The surface covered by the binder in this example runs across two beta strands, a neighbouring helix and nearby loops, including the segment at the N-terminus. It belongs to a putative Rad60/SUMO-like domain from a ubiquitin-related domain protein of sunflower (Helianthus annuus).

Target sequence: MDNKISESGDSIKVIVKDQHDVKMYFMMKKDVPVKKLLLDYCRRQRLVFREVNFLLNGSRFQPHLTPNELEMETGDEFEAMSPVLGGAGA

The binder is a 126-residue nanobody, whose variable loops are called CDRs. Residues are numbered consecutively along each chain, without an antibody numbering scheme.

Starting nanobody: EVQLQASGGGLVQAGGSLRLSCAASGRISDDYVVAWFRQAPGKEREFVTAIELSDDRTSYTDSVKGRFTISRDNAKNTVYLEMNSLKPEDTAVYYCATSEVGYGLIALSSGDYDYWGQGTQVTVSS

Every structure and outcome described here is a computed prediction, and none comes from an experiment. Each variant is made from, and compared with, the best design so far, called the parent. The first parent is the starting nanobody, which cannot be placed on the target with confidence.

## Variant 1: Arg57Gln + Gly104Trp

Arg57Gln removes a positive charge from the nanobody's CDR2, and Gly104Trp puts the largest side chain on a CDR3 residue that had none. Neither original residue has reliable contacts. The variant looks like a worse binder than the parent in the prediction and is set aside. Its position is also uncertain, and the effects of the two mutations cannot be separated.

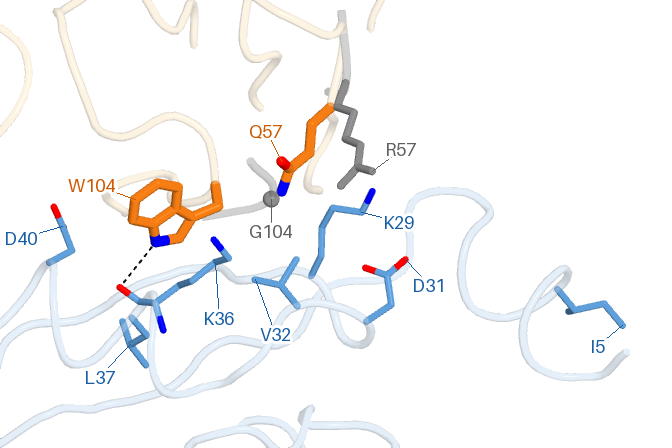
Arg57Gln + Gly104Trp near target Ile5, Lys29, Val32 and Lys36, with old side chains in gray, new ones in orange and target residues in blue. These views use one predicted model apiece and draw its polar contacts as dashes; some don't hold up in repeat predictions, and the text doesn't count them.

## Variant 2: Leu108Tyr

Leu108, in CDR3, has no established partner on the target. Tyrosine replaces its branched aliphatic side chain with an aromatic ring and a hydroxyl. In the computational screen, Leu108Tyr is predicted to weaken binding, so leucine stays. No reliable binding mode emerges to show whether size or polarity is responsible.

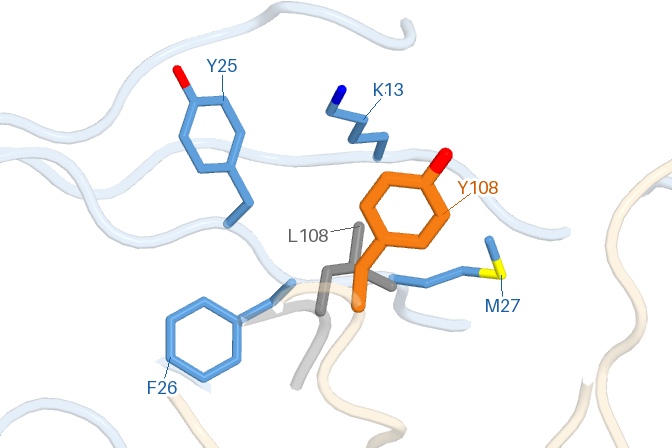
Leu108Tyr with target Lys13, Tyr25, Phe26 and Met27.

## Variant 3: Leu108Ile

Isoleucine keeps the size and hydrophobicity of Leu108, whose contacts are unknown, but branches closer to the backbone. For predicted binding, Leu108Ile is harmful and is dropped. The placement remains uncertain, although a loss between isomers suggests that shape matters here.

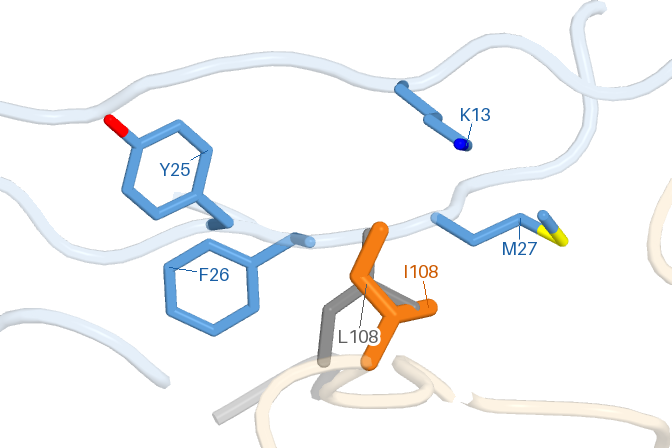
Leu108Ile beside target Lys13, Tyr25, Phe26 and Met27.

## Variant 4: Gly104Asp

This mutation gives Gly104, which has no defined contacts, a short acidic side chain. As far as modelled binding goes, Gly104Asp is detrimental, and the parent is retained. The complex is still poorly defined. Glycine can adopt backbone angles that are costly for other residues, and the loop may need that freedom.

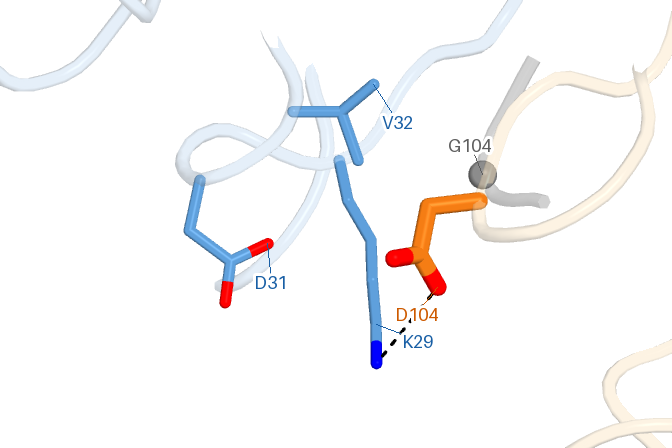
Gly104Asp near target Lys29, Asp31 and Val32.

## Variant 5: Leu108Ala

Alanine trims Leu108, still without known partners, to a methyl group. The variant looks like a poorer binder than the parent in the model and is discarded. It has no dependable orientation either. With larger, smaller and differently branched replacements all losing, leucine may offer a particular fit.

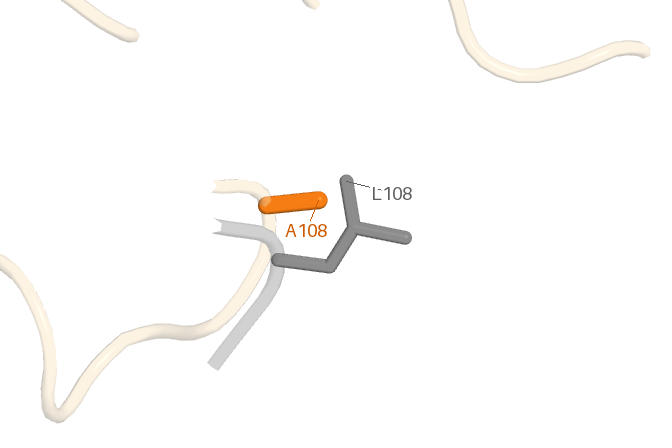
Leu108Ala, with the old binder laid onto the new pose and no target residue close enough to draw.

## Variant 6: Gly104Tyr

Here Gly104, with its contacts undetermined, gains a large, uncharged aromatic side chain. The screen predicts that Gly104Tyr weakens binding, and glycine is kept. No trustworthy contacts appear. Since aspartate and tyrosine have little in common, the loss of glycine itself is the simplest explanation for both results.

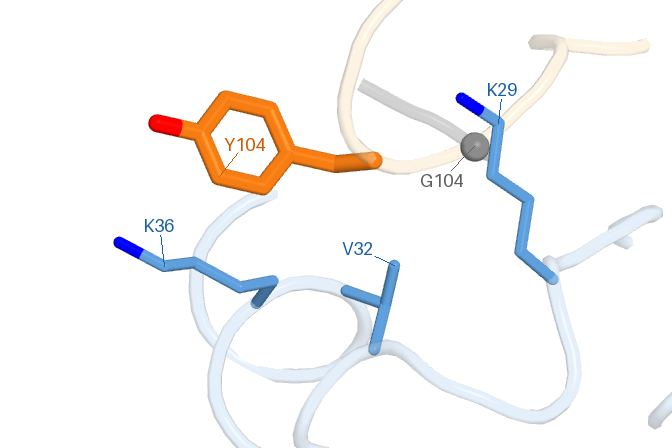
Gly104Tyr with target Lys29, Val32 and Lys36.

## Variant 7: Asp56Thr

Asp56 is an acidic CDR2 residue with no assignable contacts, and threonine is a neutral residue of similar size. For predicted binding, Asp56Thr is essentially inconsequential, so the parent stands. Thr56 makes no persistent contact with the target, which may be why the exchange matters so little.

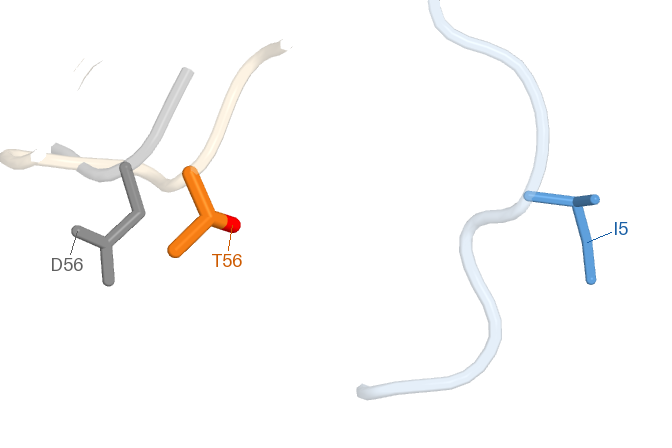
Asp56Thr and target Ile5.

## Variant 8: Glu100Asp + Gly104Glu

Glu100Asp shortens an acidic side chain in CDR3, while Gly104Glu adds another to the same loop. Neither starting residue has a known partner. As far as computed binding goes, the pair is detrimental and is not adopted. The variant cannot be placed reliably. Its loss agrees with the earlier glycine replacements, but Glu100Asp may also contribute.

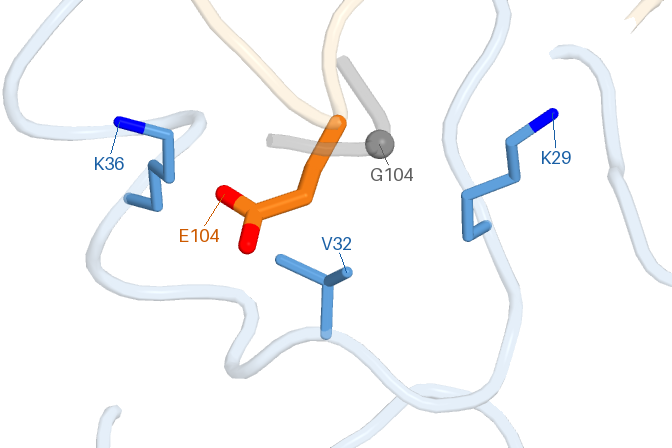
Gly104Glu near target Lys29, Val32 and Lys36.

## Variant 9: Thr58Gly + Leu108Phe

Thr58Gly removes a side chain from CDR2, and Leu108Phe introduces an aromatic ring into CDR3. The parent offers no firm contacts for either position. This variant looks like a weaker binder in the prediction, and both mutations are dropped. With no settled binding mode, the cost cannot be assigned to either one.

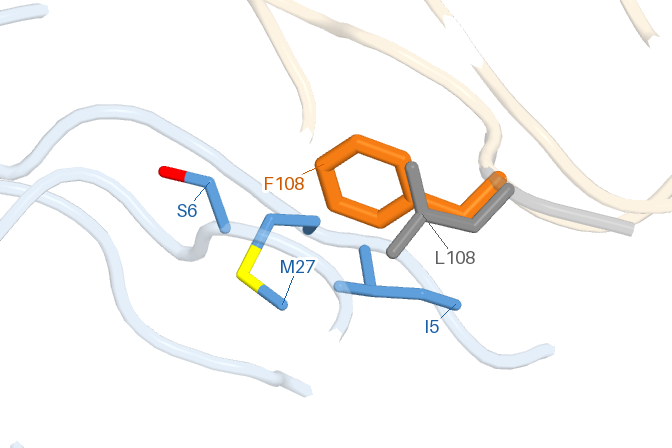
Leu108Phe with target Ile5, Ser6 and Met27, the old binder laid onto the new pose.

## Variant 10: Arg57Leu + Thr58Pro

These adjacent CDR2 residues have no established contacts. Leucine replaces a charge with a hydrophobic group, and proline restricts the backbone. In the screen, the pair is predicted to leave binding about the same, and it is not carried forward. The placement stays uncertain, so this tolerance says little about what either position needs.

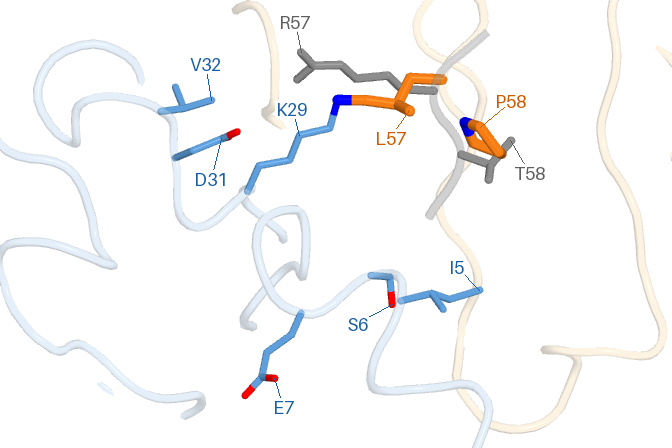
Arg57Leu + Thr58Pro near target Ile5, Ser6, Glu7 and Lys29.

## Variant 11: Ser99Thr + Val101Ile

Each mutation adds one carbon to a residue early in CDR3, where neither Ser99 nor Val101 has defined contacts. For predicted binding, the pair is highly beneficial, and this variant becomes the parent.

The nanobody now takes up a well-defined position. Thr99 forms a hydrogen bond with target Arg44, while Ile101 rests against target Phe26 and Asp40, between strand and helix. Isoleucine's extra reach may fill that space, and threonine's branching may steady its hydroxyl. This comparison alone cannot divide the credit.

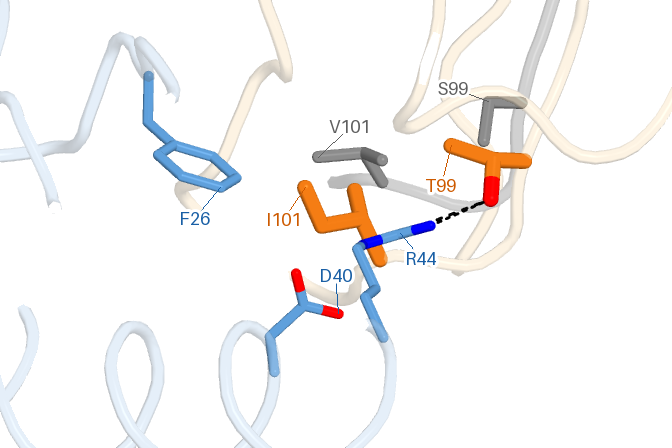
Ser99Thr + Val101Ile with target Phe26, Asp40 and Arg44.

## Variant 12: Gly104Met + Ile106Val

In the new parent, CDR3 residues Gly104 and Ile106 form backbone-to-backbone hydrogen bonds with target Lys29 and Met27, respectively. Methionine adds a long side chain, and valine shortens an existing one. As far as modelled binding goes, the pair is severely detrimental and is rejected. The defined binding mode disappears. Side chains influence backbone shape, so either mutation could disturb the pairing with the target strand.

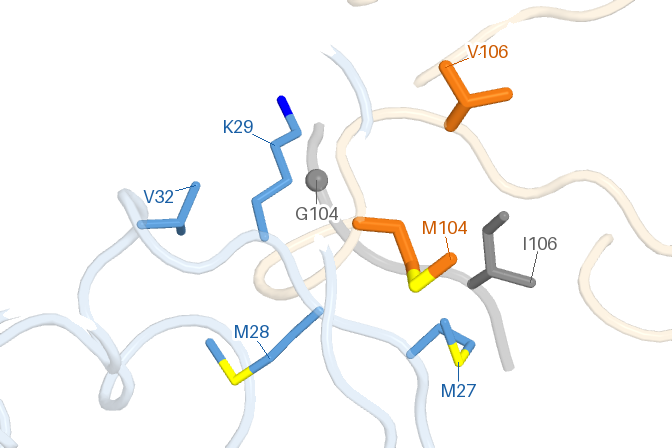
Gly104Met + Ile106Val beside target Met27, Met28, Lys29 and Val32.

## Variant 13: Asp112Asn

Asp112, late in CDR3, lies against target Met24 and Arg44 and makes a backbone hydrogen bond to that arginine. Asparagine keeps its shape but removes the charge. The variant looks like a better binder in the prediction and becomes the parent.

Asn112 retains the backbone bond and now contacts target Phe26. Nanobody Asp114 gains a salt bridge with target Arg44, while nanobody Arg57 loses one with target Asp10. A neutral amide probably sits more comfortably beside a hydrophobic surface, and it may leave the arginine freer to pair with Asp114.

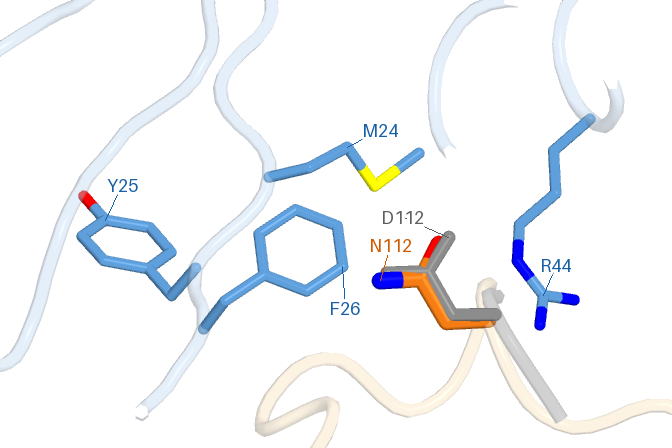
Asp112Asn with target Met24, Tyr25, Phe26 and Arg44.

## Variant 14: Ile101Val

Ile101 sits against target Phe26 and Asp40. This mutation restores the original valine while keeping Thr99 and Asn112. The screen predicts that Ile101Val greatly weakens binding, so isoleucine stays.

Val101 only grazes target Asp40 and Arg44. Its contact with Phe26 is gone, as is the salt bridge between nanobody Asp114 and target Arg44. The reversal isolates the value of isoleucine in this parent: one extra carbon apparently reaches the aromatic ring and helps seat the rest of the loop.

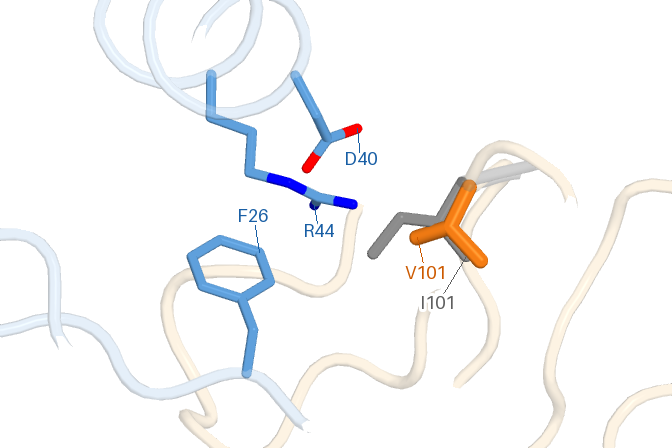
Ile101Val near target Phe26, Asp40 and Arg44.

## Variant 15: Ser109Phe

Ser109, in CDR3, hydrogen-bonds to the backbone of target Tyr25. Phenylalanine replaces its small polar side chain with a large nonpolar one. For predicted binding, Ser109Phe is very harmful and is discarded. The nanobody no longer has a reliable placement. The ring cannot supply the hydroxyl's hydrogen bond and probably crowds a spot close to the target backbone.

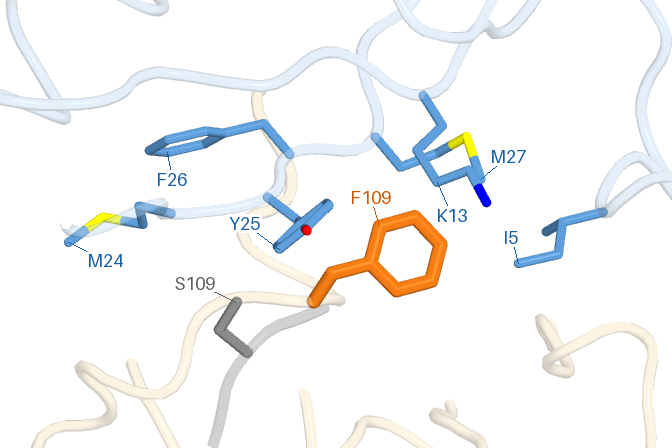
Ser109Phe with target Lys13, Met24, Tyr25 and Phe26.

## Variant 16: Glu100Val

Glu100, in CDR3, uses its backbone to hydrogen-bond with Arg43 and Arg44 on the target helix. Valine is uncharged and branches next to the backbone. As far as computed binding goes, Glu100Val is detrimental, and glutamate is retained.

Val100 keeps the bond to Arg44 but loses Arg43, and the nanobody shifts on the target. The branching may alter the local backbone, or the negative charge may have been useful near the arginines.

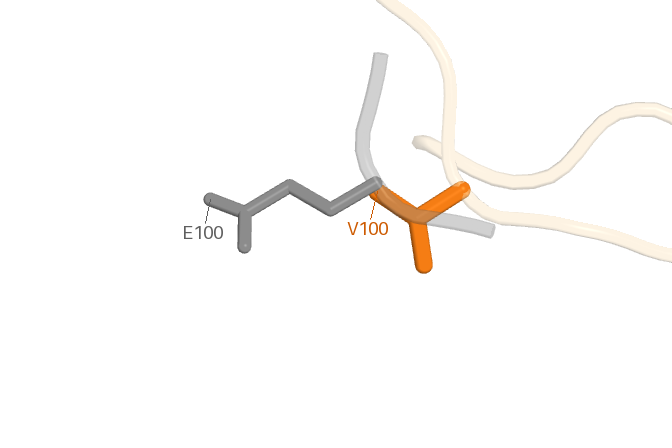
Glu100Val, with no target residue close enough to draw.

## Variant 17: Gly104Thr

Gly104 pairs its backbone with that of target Lys29. Threonine adds a small, branched, polar side chain. The variant looks like a far worse binder in the model and is set aside. Confidence in the binding mode is lost. Every replacement tried here has fared worse, alone or in a pair, which suggests that the loop needs glycine's flexibility or lack of bulk to meet the strand.

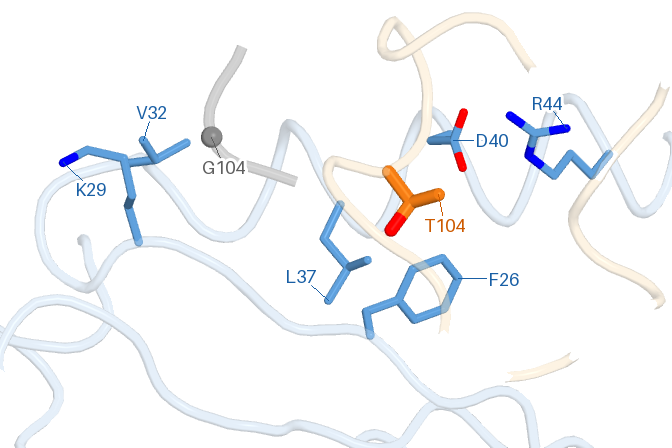
Gly104Thr with target Phe26, Lys29, Val32 and Leu37, the variant laid onto the earlier design's pose.

## Variant 18: Ala107Pro

Ala107, in the middle of CDR3, contacts target Phe26. Proline replaces its methyl group with a ring that closes onto the backbone. In the screen, Ala107Pro is predicted to strengthen binding, and the variant becomes the parent.

Pro107 touches the same phenylalanine, so no new partner explains the gain. Proline may hold the loop closer to its bound shape, and its ring may fit the aromatic surface more closely.

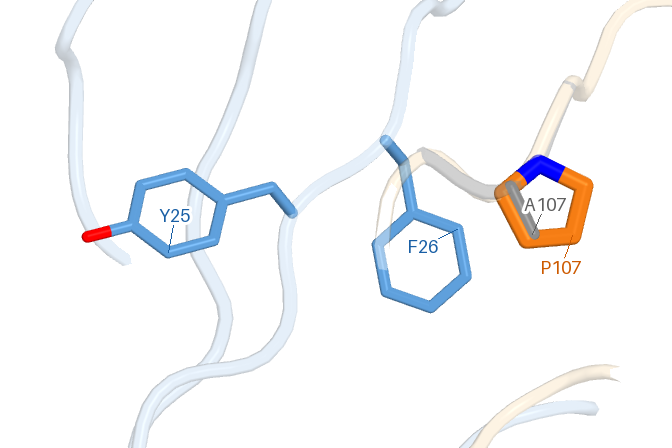
Ala107Pro beside target Tyr25 and Phe26.

## Variant 19: Pro107Met + Asp114Trp

In CDR3, Pro107 rests on target Phe26 and Asp114 forms a salt bridge with target Arg44. Methionine is longer and more flexible than proline, while tryptophan is bulky and uncharged. For predicted binding, the pair is strongly harmful, so the parent is kept. The variant has no dependable placement. It gives up both a backbone restraint and a charge pair, and either loss could be responsible.

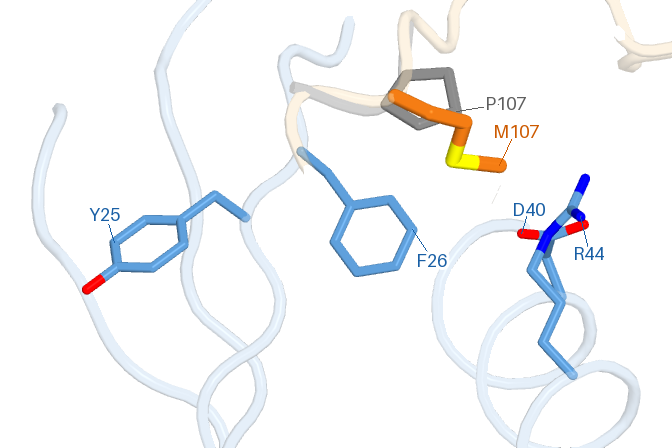
Pro107Met with target Tyr25, Phe26, Asp40 and Arg44.

## The resulting design

The best design is variant 18, which carries Ser99Thr + Val101Ile + Ala107Pro + Asp112Asn, all in CDR3. It is predicted to bind far better than the starting nanobody, with a confidently modelled interface.

Final sequence: EVQLQASGGGLVQAGGSLRLSCAASGRISDDYVVAWFRQAPGKEREFVTAIELSDDRTSYTDSVKGRFTISRDNAKNTVYLEMNSLKPEDTAVYYCATTEIGYGLIPLSSGNYDYWGQGTQVTVSS

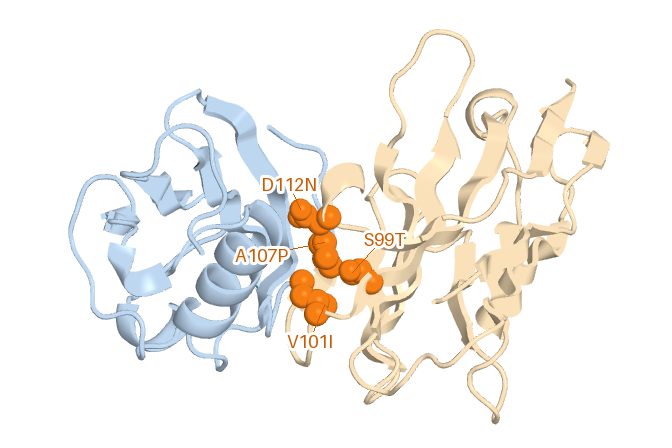
The whole final complex, with the target in pale blue, the binder in pale orange and side chains that differ from the start as orange spheres.

## What this target wants

The predictions favor a CDR3 that lies along the target strand, with the backbones of nanobody Gly104, Ile106 and Leu108 bonded to those of target Lys29, Met27 and Tyr25. They favor glycine at 104 and a small hydrogen-bonding side chain such as serine at 109. Leucine at 108 contacts target Ile5, Lys13 and Tyr25 through Met27, although its alternatives were tried only before a clear binding mode existed.

Target Phe26 is the hydrophobic centre of the site. Around it, the models prefer isoleucine at nanobody position 101, a compact, rigid proline at 107 and neutral asparagine at 112. Target Arg44 is the polar anchor, met by Thr99, the backbone of Asn112 and the negative charge of Asp114. Neither Thr99 nor Asp114 was tested alone.

Other contacts were not isolated either. Nanobody Tyr103 and Leu105 cover target Met28, Lys29, Val32, Lys36 and Leu37 between them, Arg57 reaches target Ser11 and Lys29, and framework residues Phe47 and Asp62 meet target Ile5 and Lys4.

The predictions argue against adding a side chain at 104, shortening 101, putting bulk at 109, exchanging Glu100 for valine or returning the charge to 112. On this surface they favor small adjustments of fit that preserve the loop's backbone pairing with the target.